# Varying a minibinder against D-aminoacyl-tRNA deacylase

The target is D-aminoacyl-tRNA deacylase from Thermobifida fusca.

Target sequence: MRAVVQRVSHASVTVDGKVVGAIDEPGLLALVGVTHTDGPAEAAKLARKLWTLRILEDEKSCSDVGAPLLVVSQFTLYGDARKGRRPTWHAAAPGPVAEPLVDQVVEELRALGARVETGVFGARMSVALTNEGPFTVLLEV

Starting binder: SEYFEEDTDVELAEVLFAERAYDLLKAEPGEIVEATLTVKTDEGTYTLKVTSREYEEAWDMVAAFLAENGIDENTNDKEIEASSEVIGHQ

A model of the two together, with the target as the first chain:
């Protein structure tokens, strides 16, 4: 399971012209991709790692300051291509496998006490953000 | 399995656009889908539009767009939006 994580001051997901999830204070945007070998253990590990990741101001985590997360599914994180080449998607789990595991990441985060906003799995999502510093972090479990 | 963490040289705008570019591949027969990437920096606002007819070039188009506008992983304080929509039929 992979996440591309960005510190943001604002992020939102829009579907059919309607905001379906947003954070409007300092927090994390997490783009989550699922591979074929992933299971509940990977979802739990990723959730715990997202919660404790120290990339907020003063090297704080979401768990230190109660900062929100926006969690969005990202099928293309398992794209097998170099920059500027047509990718292949063989390593990405199909929707019926990926959706319940992304949902579990969200559920595990909420069980830890996180404020979690989401997109809509498999929807044509508009994702907007304002980045809050230089760090884009890749997590893999 | 062990977890892996590192700073990456991956450009976030490109990552966000990749999912919208995949929407171009999923276009229904006769449907024209447009993917849009907007990046605002301290130097200006830059917009890329790619249609489902241009899917074969989409990855080269986003790479060229970011390079031409000096947008990379070191460009701070970016505002980014990636979206797609149906704009017509053939």
């Amino acid at each position: 399971m992979r996440a591309v994580v960005q510190r943001v001051s604002h992020a939102s997901v829009t579907v059919d012209g309607k905001v379906v999830g947003a954070i409007d204070e300092p927090g994390l945007l997490a783009l989550v991709g699922v591979t074929h070998t992933d299971g509940p253990a990977e979802a739990a590990k990723l959730a715990r790692k997202l919660w404790t990741l120290r990339i907020l101001e003063d090297e704080k985590s979401c768990s230190d300051v109660g900062a929100p997360l926006l969690v969005v599914s990202q099928f293309t994180l398992y794209g097998d291509a170099r920059k500027g080449r047509r990718p292949t998607w063989h390593a990405a789990a199909p929707g019926p496998v990926a959706e319940p595991l992304v949902d579990q990441v969200v559920e595990e985060l909420r069980a830890l006490g996180a404020r979690v906003e989401t997109g809509v799995f498999g929807a044509r999502m508009s994702v907007a953000l304002t980045n809050e510093g230089p760090f884009t972090v890749l997590l893999e479990v | 399995s062990e977890y892996f963490e590192e700073d990456t040289d991956v450009e976030l705008a490109e990552v966000l656009f990749a999912e919208r570019a995949y929407d171009l591949l999923k276009a229904e027969p006769g449907e024209i889908v447009e993917a849009t990437l907007t990046v605002k920096t301290d130097e200006g606002t830059y917009t890329l539009k790619v249609t489902s007819r241009e899917y074969e070039e989409a990855w080269d188009m986003v790479a060229a767009f970011l390079a031409e506008n000096g947008i990379d992983e070191n460009t701070n304080d970016k505002e980014i939006e990636a979206s797609s929509e149906v704009i017509g039929h053939q």

Nothing here has been tested at the bench: the structures and all changes in binding are computed predictions.

## Step 1: Asp7→Leu

Asp7→Leu, in the binder's first strand, is predicted to improve binding slightly over the starting design. The aspartate only grazes target Thr136. Leucine rests against target Val4, Thr136 and Leu138, and its backbone hydrogen bonds to that of Thr136. Nearby, binder Glu5 gains a backbone bond with target Leu138, while binder Leu12 trades target Leu129 for Thr136.

Closer pairing of the binder's strand with the target's is a plausible source of the gain. This variant becomes the reference, the best design so far, on which the next replacement is made and against which it is judged.

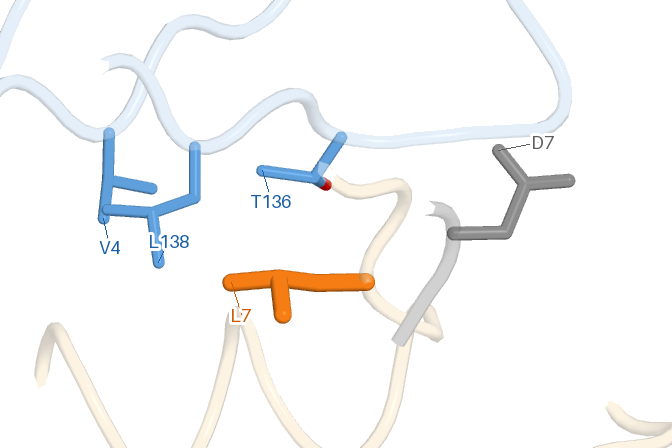
Asp7→Leu with the old binder laid onto the new pose, the old side chain in gray, the new one in orange, and target Val4, Thr136 and Leu138 in blue. In every panel, a dashed line is a polar contact in that particular model; some don't hold up in repeat predictions, and the text doesn't count them.

## Step 2: Arg20→Leu

With Arg20→Leu in its first helix, the design is expected to be a far weaker binder. Arginine lies against target Met125 and hydrogen bonds to its backbone. Leucine's side chain cannot make that bond, which may be the decisive loss, although the variant has no reliable placement on the target to inspect. The reference keeps Arg20.

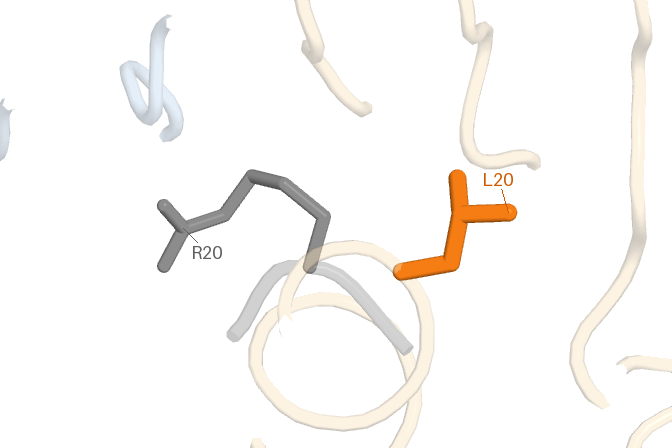
Arg20→Leu, with the old binder superimposed on the new pose.

## Step 3: Ala63→Asp/Asp77→Val

Together, Ala63→Asp/Asp77→Val are predicted to improve binding. In the binder's second helix, Ala63 has no consistent partner, whereas aspartate forms a salt bridge with target Arg82. At binder loop position 77, the backbone hydrogen bonds to target Asn131 with either side chain. Binder Glu2 also gains contact with target Lys49.

The new charge pair is the most visible explanation, but neither replacement is tried alone, so the credit cannot be assigned. Both enter the reference.

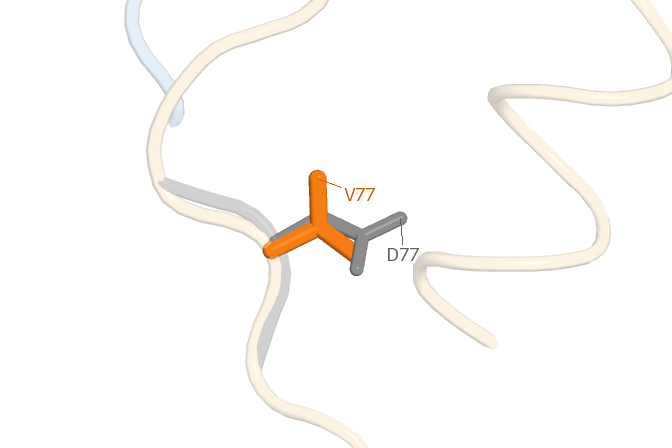
Asp77→Val, with no target residue near enough to be drawn.

## Step 4: Phe4→Asp

The variant carrying Phe4→Asp in the first strand is expected to be a stronger binder. Phenylalanine sits against target Val137 and Leu139. Aspartate gives up that nonpolar contact, but pairs its backbone with target Leu138 and hydrogen bonds to the backbone of target Glu140. Binder Tyr3 loses its own backbone bond to that glutamate, and binder Glu2 moves its salt bridge from target Lys49 to Arg54.

Along this strand, well-placed hydrogen bonds seem to be worth more than a large hydrophobic ring, though the rearranged neighbors may contribute. Asp4 is carried forward.

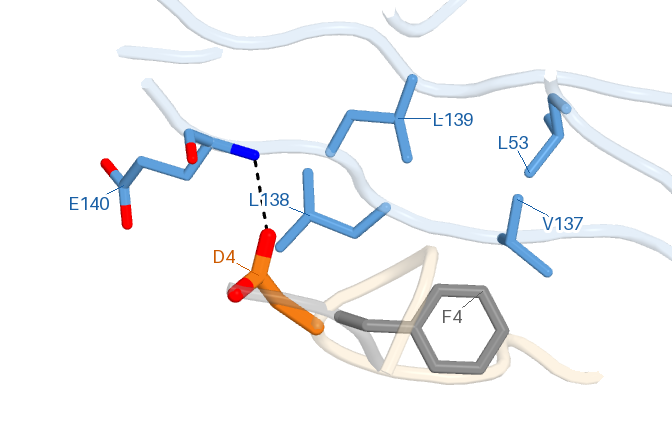
Phe4→Asp beside target Leu53 and Val137 through Glu140.

## Step 5: Glu6→Trp

Glu6→Trp is predicted to impair binding severely. The glutamate, also in the binder's first strand, only brushes target Thr136 and Val137, and with tryptophan no dependable bound arrangement emerges. Losing such light contacts does not explain so large an effect; perhaps the bulky ring disrupts the strand pairing on either side. The replacement is dropped.

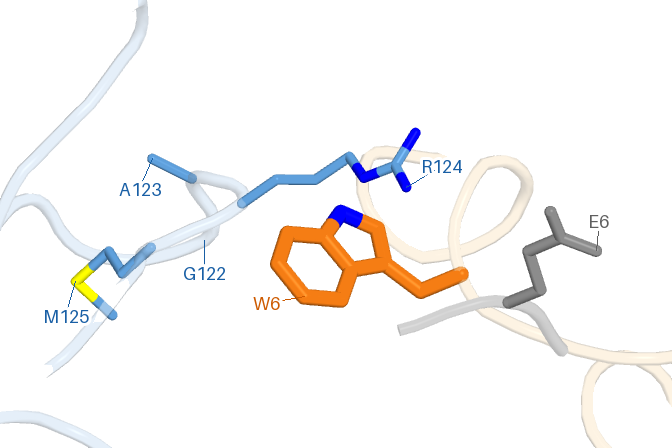
Glu6→Trp, with the old binder overlaid on the new pose and target Gly122 through Met125 drawn.

## Step 6: Tyr3→Glu

A weaker binder is expected from Tyr3→Glu, in the loop before the first strand. Tyrosine leans on target Val137, while glutamate merely skims target Leu53. Binder Glu2 swings from target Arg54 back to Lys49, and binder Val15 gains contact with target Val4. The ring probably helps seat this end of the chain on a nonpolar surface that suits a carboxylate poorly. Tyr3 stays.

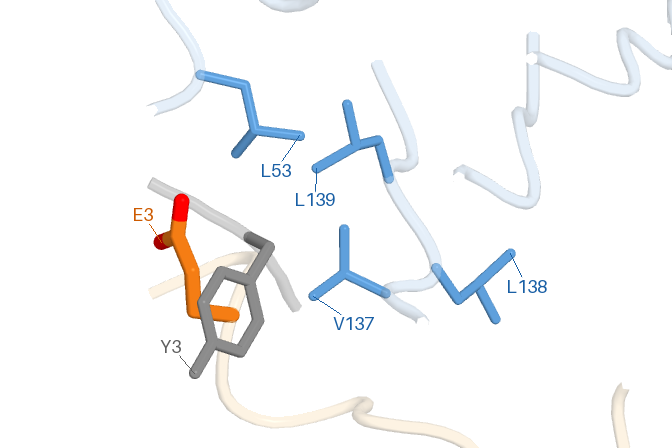
Tyr3→Glu near target Leu53, Val137, Leu138 and Leu139.

## Step 7: Ile80→Trp

Ile80→Trp, in the binder's fourth strand, is predicted to leave binding about the same. Both residues touch target Leu129 and pair with its backbone. Elsewhere, binder Tyr3 and Glu6 gain contacts while binder Asp9 and Leu12 lose some. The preserved backbone pairing may matter more here than side-chain size. With no clear gain, the reference retains isoleucine.

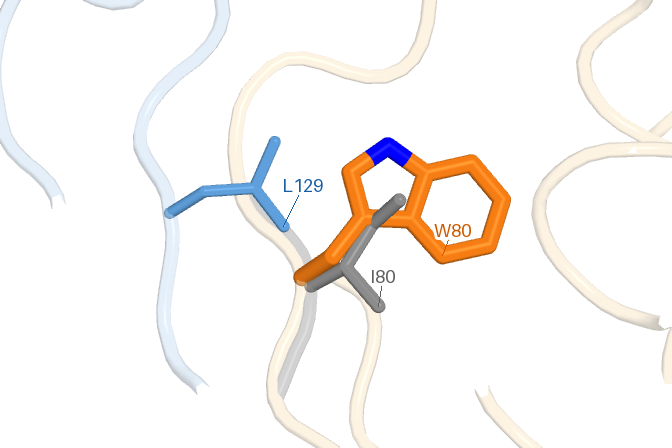
Ile80→Trp next to target Leu129.

## Step 8: Glu19→Ser

Glu19→Ser is predicted to impair binding slightly. From the binder's first helix, glutamate reaches along target Gln74 and Phe75, hydrogen bonding to the backbone of Phe75 and Thr76 and to the Thr76 side chain. Serine bonds to target Gln74 and Thr76 but loses the hold on the backbone.

Keeping part of the polar network may limit the cost, as may new contacts such as binder Ala18 with target Thr76. The reference is unchanged.

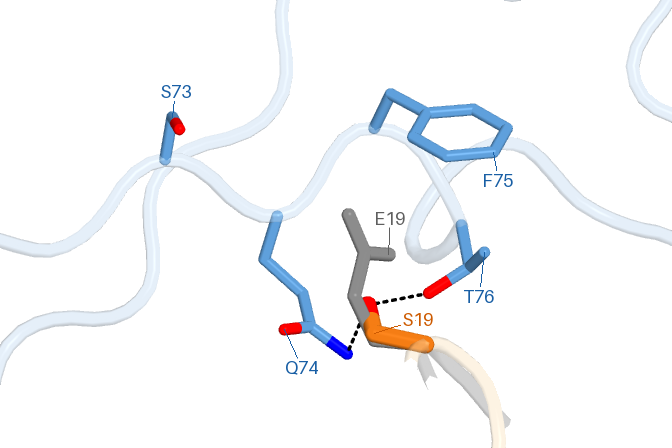
Glu19→Ser with target Ser73, Gln74, Phe75 and Thr76.

## Step 9: Leu12→Thr/Val77→His

The design with Leu12→Thr/Val77→His is expected to be a much weaker binder. In the reference, Leu12 of the first helix nestles against target Gln6 and Thr136, and the backbone of binder Val77 bonds to target Asn131. The variant cannot be positioned on the target with any certainty. Losing leucine's nonpolar bulk is a reasonable suspect, but this step cannot separate the two replacements. Neither is kept.

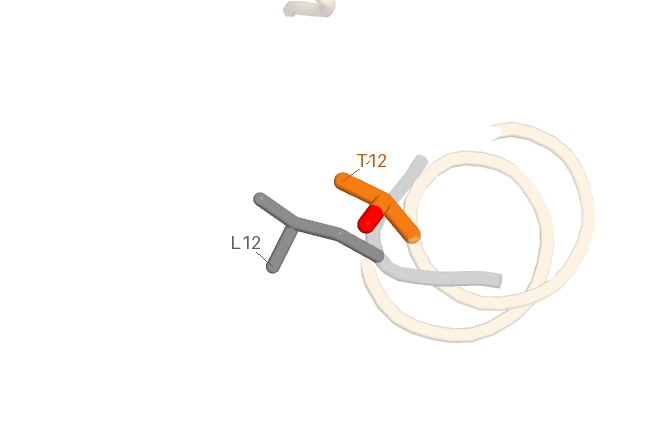
Leu12→Thr, with the old binder laid over the new pose.

## Step 10: Glu19→Phe

Placing an aromatic ring in the first helix through Glu19→Phe is predicted to impair binding. Phenylalanine still touches target Gln74 and Phe75 and adds Met125, but all of glutamate's hydrogen bonds disappear. Binder Arg20 also stops resting against target Met125, and binder Tyr22 loses target Thr76.

Serine, which retains some hydrogen bonding, costs less, suggesting that this site values polar partners above filled space. Glu19 remains.

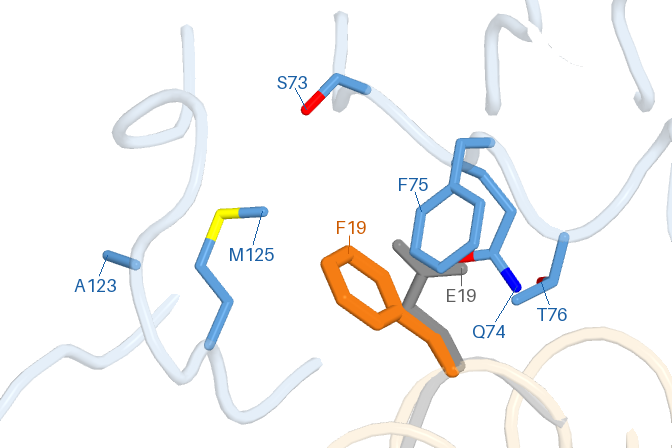
Glu19→Phe among target Ser73 through Thr76, Ala123 and Met125.

## Step 11: Glu81→Leu

Little change in binding is predicted for Glu81→Leu in the fourth strand. Leucine preserves the contact with target Ala128 and loses the hydrogen bond to target Ser126. That bond may be dispensable, or offset by gains such as binder Ser84 meeting target Arg124. The replacement is not adopted.

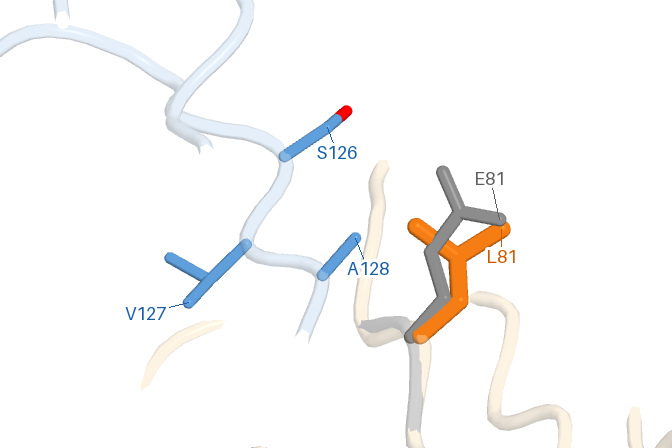
Glu81→Leu alongside target Ser126, Val127 and Ala128.

## Step 12: Leu7→Asn

After Leu7→Asn, the design is expected to be about as strong a binder as the reference. Asparagine loses target Val4 but still touches target Thr136 and pairs with its backbone.

This refines the reading of step 1. Leucine and asparagine share a backbone bond that the original aspartate lacks, so an uncharged residue that permits pairing may be enough, whether hydrophobic or not. Leu7 stays in place.

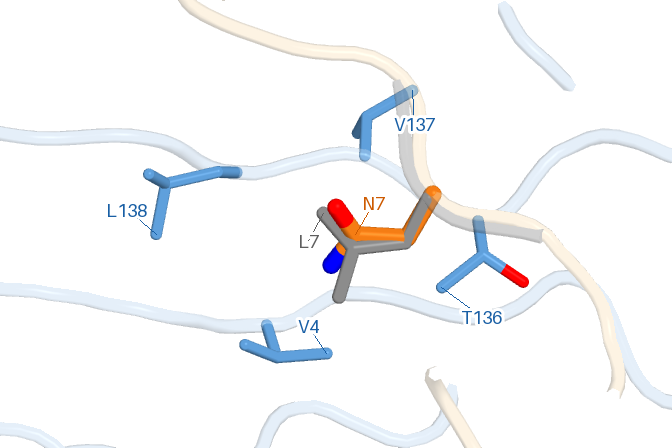
Leu7→Asn facing target Val4 and Thr136 through Leu138.

## Step 13: Ser83→Gln

Ser83→Gln makes no appreciable difference to predicted binding. Either side chain at this fourth-strand position lies against target Ser126, and the longer glutamine finds no additional partner. The reference keeps serine.

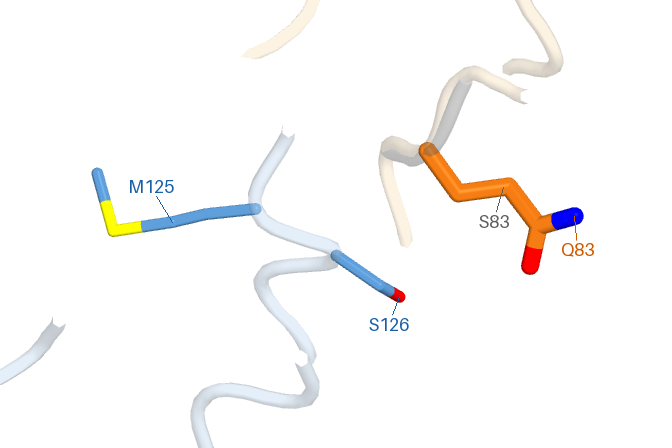
Ser83→Gln by target Met125 and Ser126.

## Step 14: Glu2→Asp

Binding is predicted to hold steady with Glu2→Asp, in the binder's opening loop. Glutamate lies along target Arg54, bonds to its backbone and forms a salt bridge with it. The shorter aspartate retains only the salt bridge, while binder Tyr3 picks up target Leu53 and Ile55, possibly in compensation. Glu2 is retained.

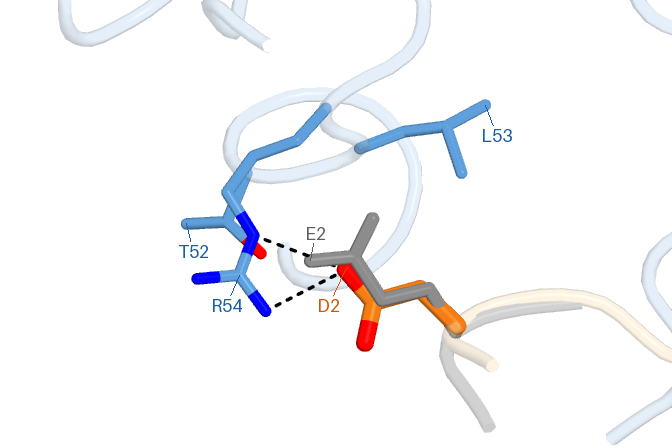
Glu2→Asp with target Thr52, Leu53 and Arg54.

## Step 15: Glu2→Trp/Glu79→Gln

Glu2→Trp/Glu79→Gln is expected to give a binder of similar strength. Tryptophan rests against target Arg54 without glutamate's polar bonds, and binder Tyr3 again gains target Leu53 and Ile55. In the fourth strand, glutamine touches target Thr130 just as glutamate does. Unless the two replacements offset each other, the salt bridge to target Arg54 appears optional. Neither is carried forward.

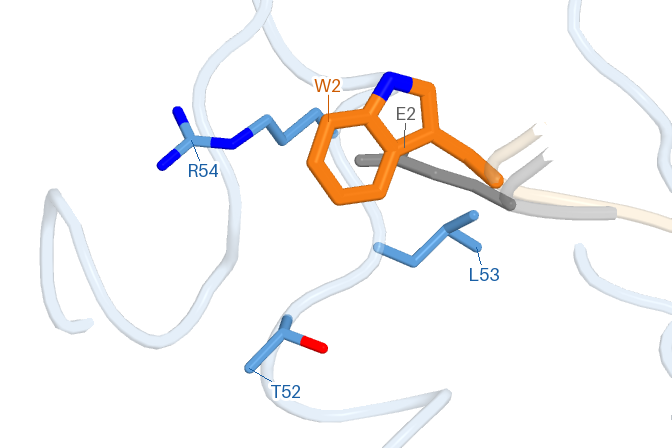
Glu2→Trp beside target Thr52, Leu53 and Arg54.

## Step 16: Leu12→Glu

On its own, Leu12→Glu is predicted to impair binding greatly. Leucine fits against target Gln6 and Thr136, whereas the glutamate variant yields no trustworthy model of the complex. Burying a charge without a partner is generally costly. Taken with step 9, which also puts a polar residue here, the result suggests a need for a nonpolar side chain. The reference holds on to Leu12.

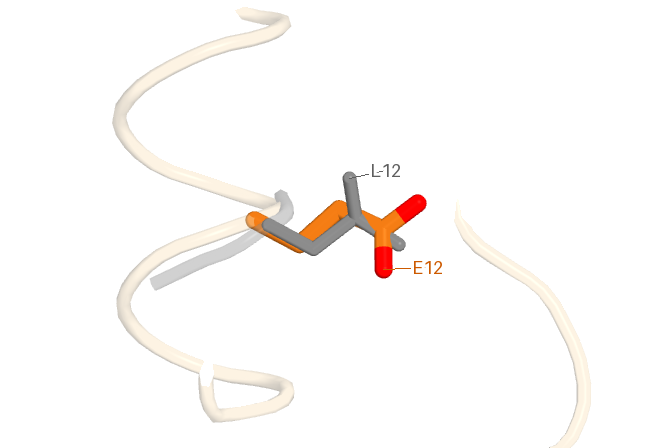
Leu12→Glu, with the old binder aligned onto the new pose.

## Step 17: Glu79→Ser

Glu79→Ser is predicted neither to improve nor to impair binding noticeably. Glutamate sits against target Thr130, while serine makes only glancing contact with target Leu129 and Thr130. Elsewhere, binder Trp59 and Asp60 engage target Arg85, the latter by a salt bridge. Either the side chain at binder position 79 contributes little or these gains balance its loss. The reference stands.

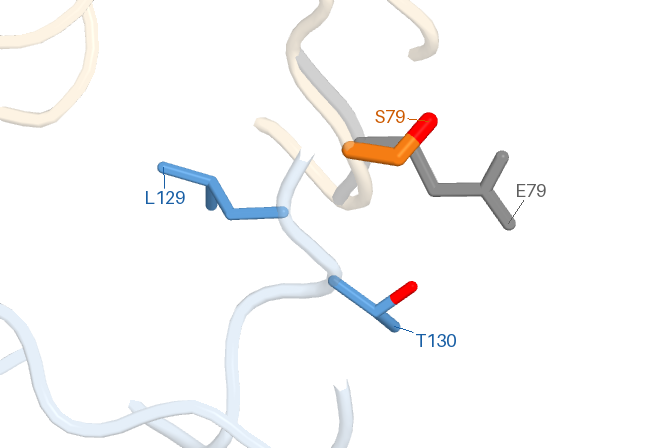
Glu79→Ser near target Leu129 and Thr130.

## Step 18: Tyr55→Phe

A comparable binder is expected from Tyr55→Phe in the second helix. Tyrosine hardly reaches target Pro87; phenylalanine settles against target Arg86, and binder Trp59 takes up contact with the proline. The hydroxyl makes no hydrogen bond to the target, which may be why its removal matters so little. Tyrosine is kept.

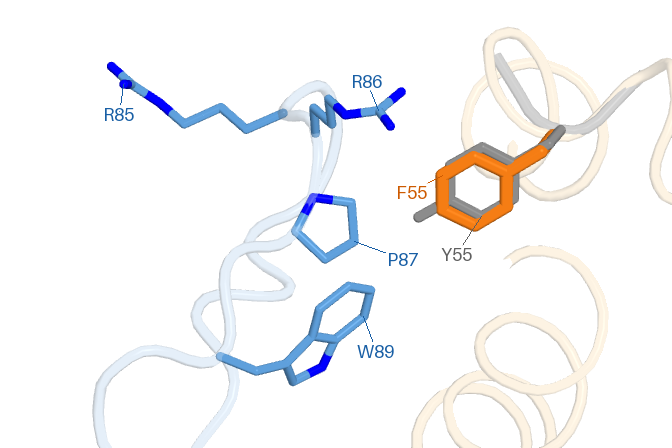
Tyr55→Phe with target Arg85, Arg86, Pro87 and Trp89.

## Step 19: Glu56→Lys

The charge reversal Glu56→Lys leaves predicted binding essentially unchanged. Although this second-helix glutamate pairs with target Arg86 in the starting design, it has no lasting target contact in the reference, and lysine finds none either. Binder Trp59 gains a hydrogen bond to the backbone of target Arg82, without evident benefit. The replacement is set aside.

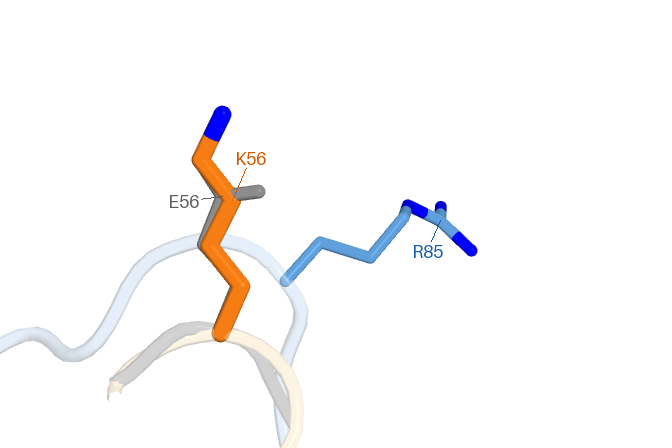
Glu56→Lys near target Arg85.

## The resulting design and what the target favors

The best design is the reference established in step 4, carrying Phe4→Asp/Asp7→Leu/Ala63→Asp/Asp77→Val. It is expected to be a far stronger binder than the start, and its interface is modelled with confidence.

Final binder: SEYDEELTDVELAEVLFAERAYDLLKAEPGEIVEATLTVKTDEGTYTLKVTSREYEEAWDMVDAFLAENGIDENTNVKEIEASSEVIGHQ

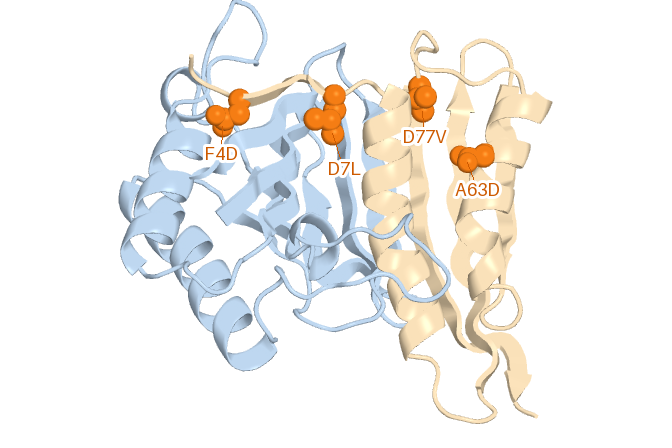
The whole final complex, with the target in pale blue, the binder in pale orange and the side chains that differ from the start as orange spheres.

The predictions favor a binder that pairs backbone to backbone with the target's strands. Binder positions 4, 5 and 7 follow target Thr136 through Glu140, and binder positions 78, 80 and 82 follow target Asn131, Leu129 and Val127. In the binder, aspartate is preferred to phenylalanine at position 4, leucine or asparagine serves at 7, and tyrosine is preferred to glutamate at 3.

The binder's first helix supplies side chains that appear hard to replace: nonpolar Leu12 against target Gln6 and Thr136, Glu19 accepting hydrogen bonds from target Phe75 and Thr76, and Arg20 donating to the backbone of target Met125. Binder Asp63, opposite target Arg82, is favored too, though the evidence covers it only in combination with Val77.

The predictions argue against glutamate at binder position 12, and probably other polar residues there, as well as reduced hydrogen bonding at 19, leucine at 20 and tryptophan at 6. Binder positions 2, 55, 56, 79, 80, 81 and 83 tolerate the replacements tried, with no clear gain in predicted binding.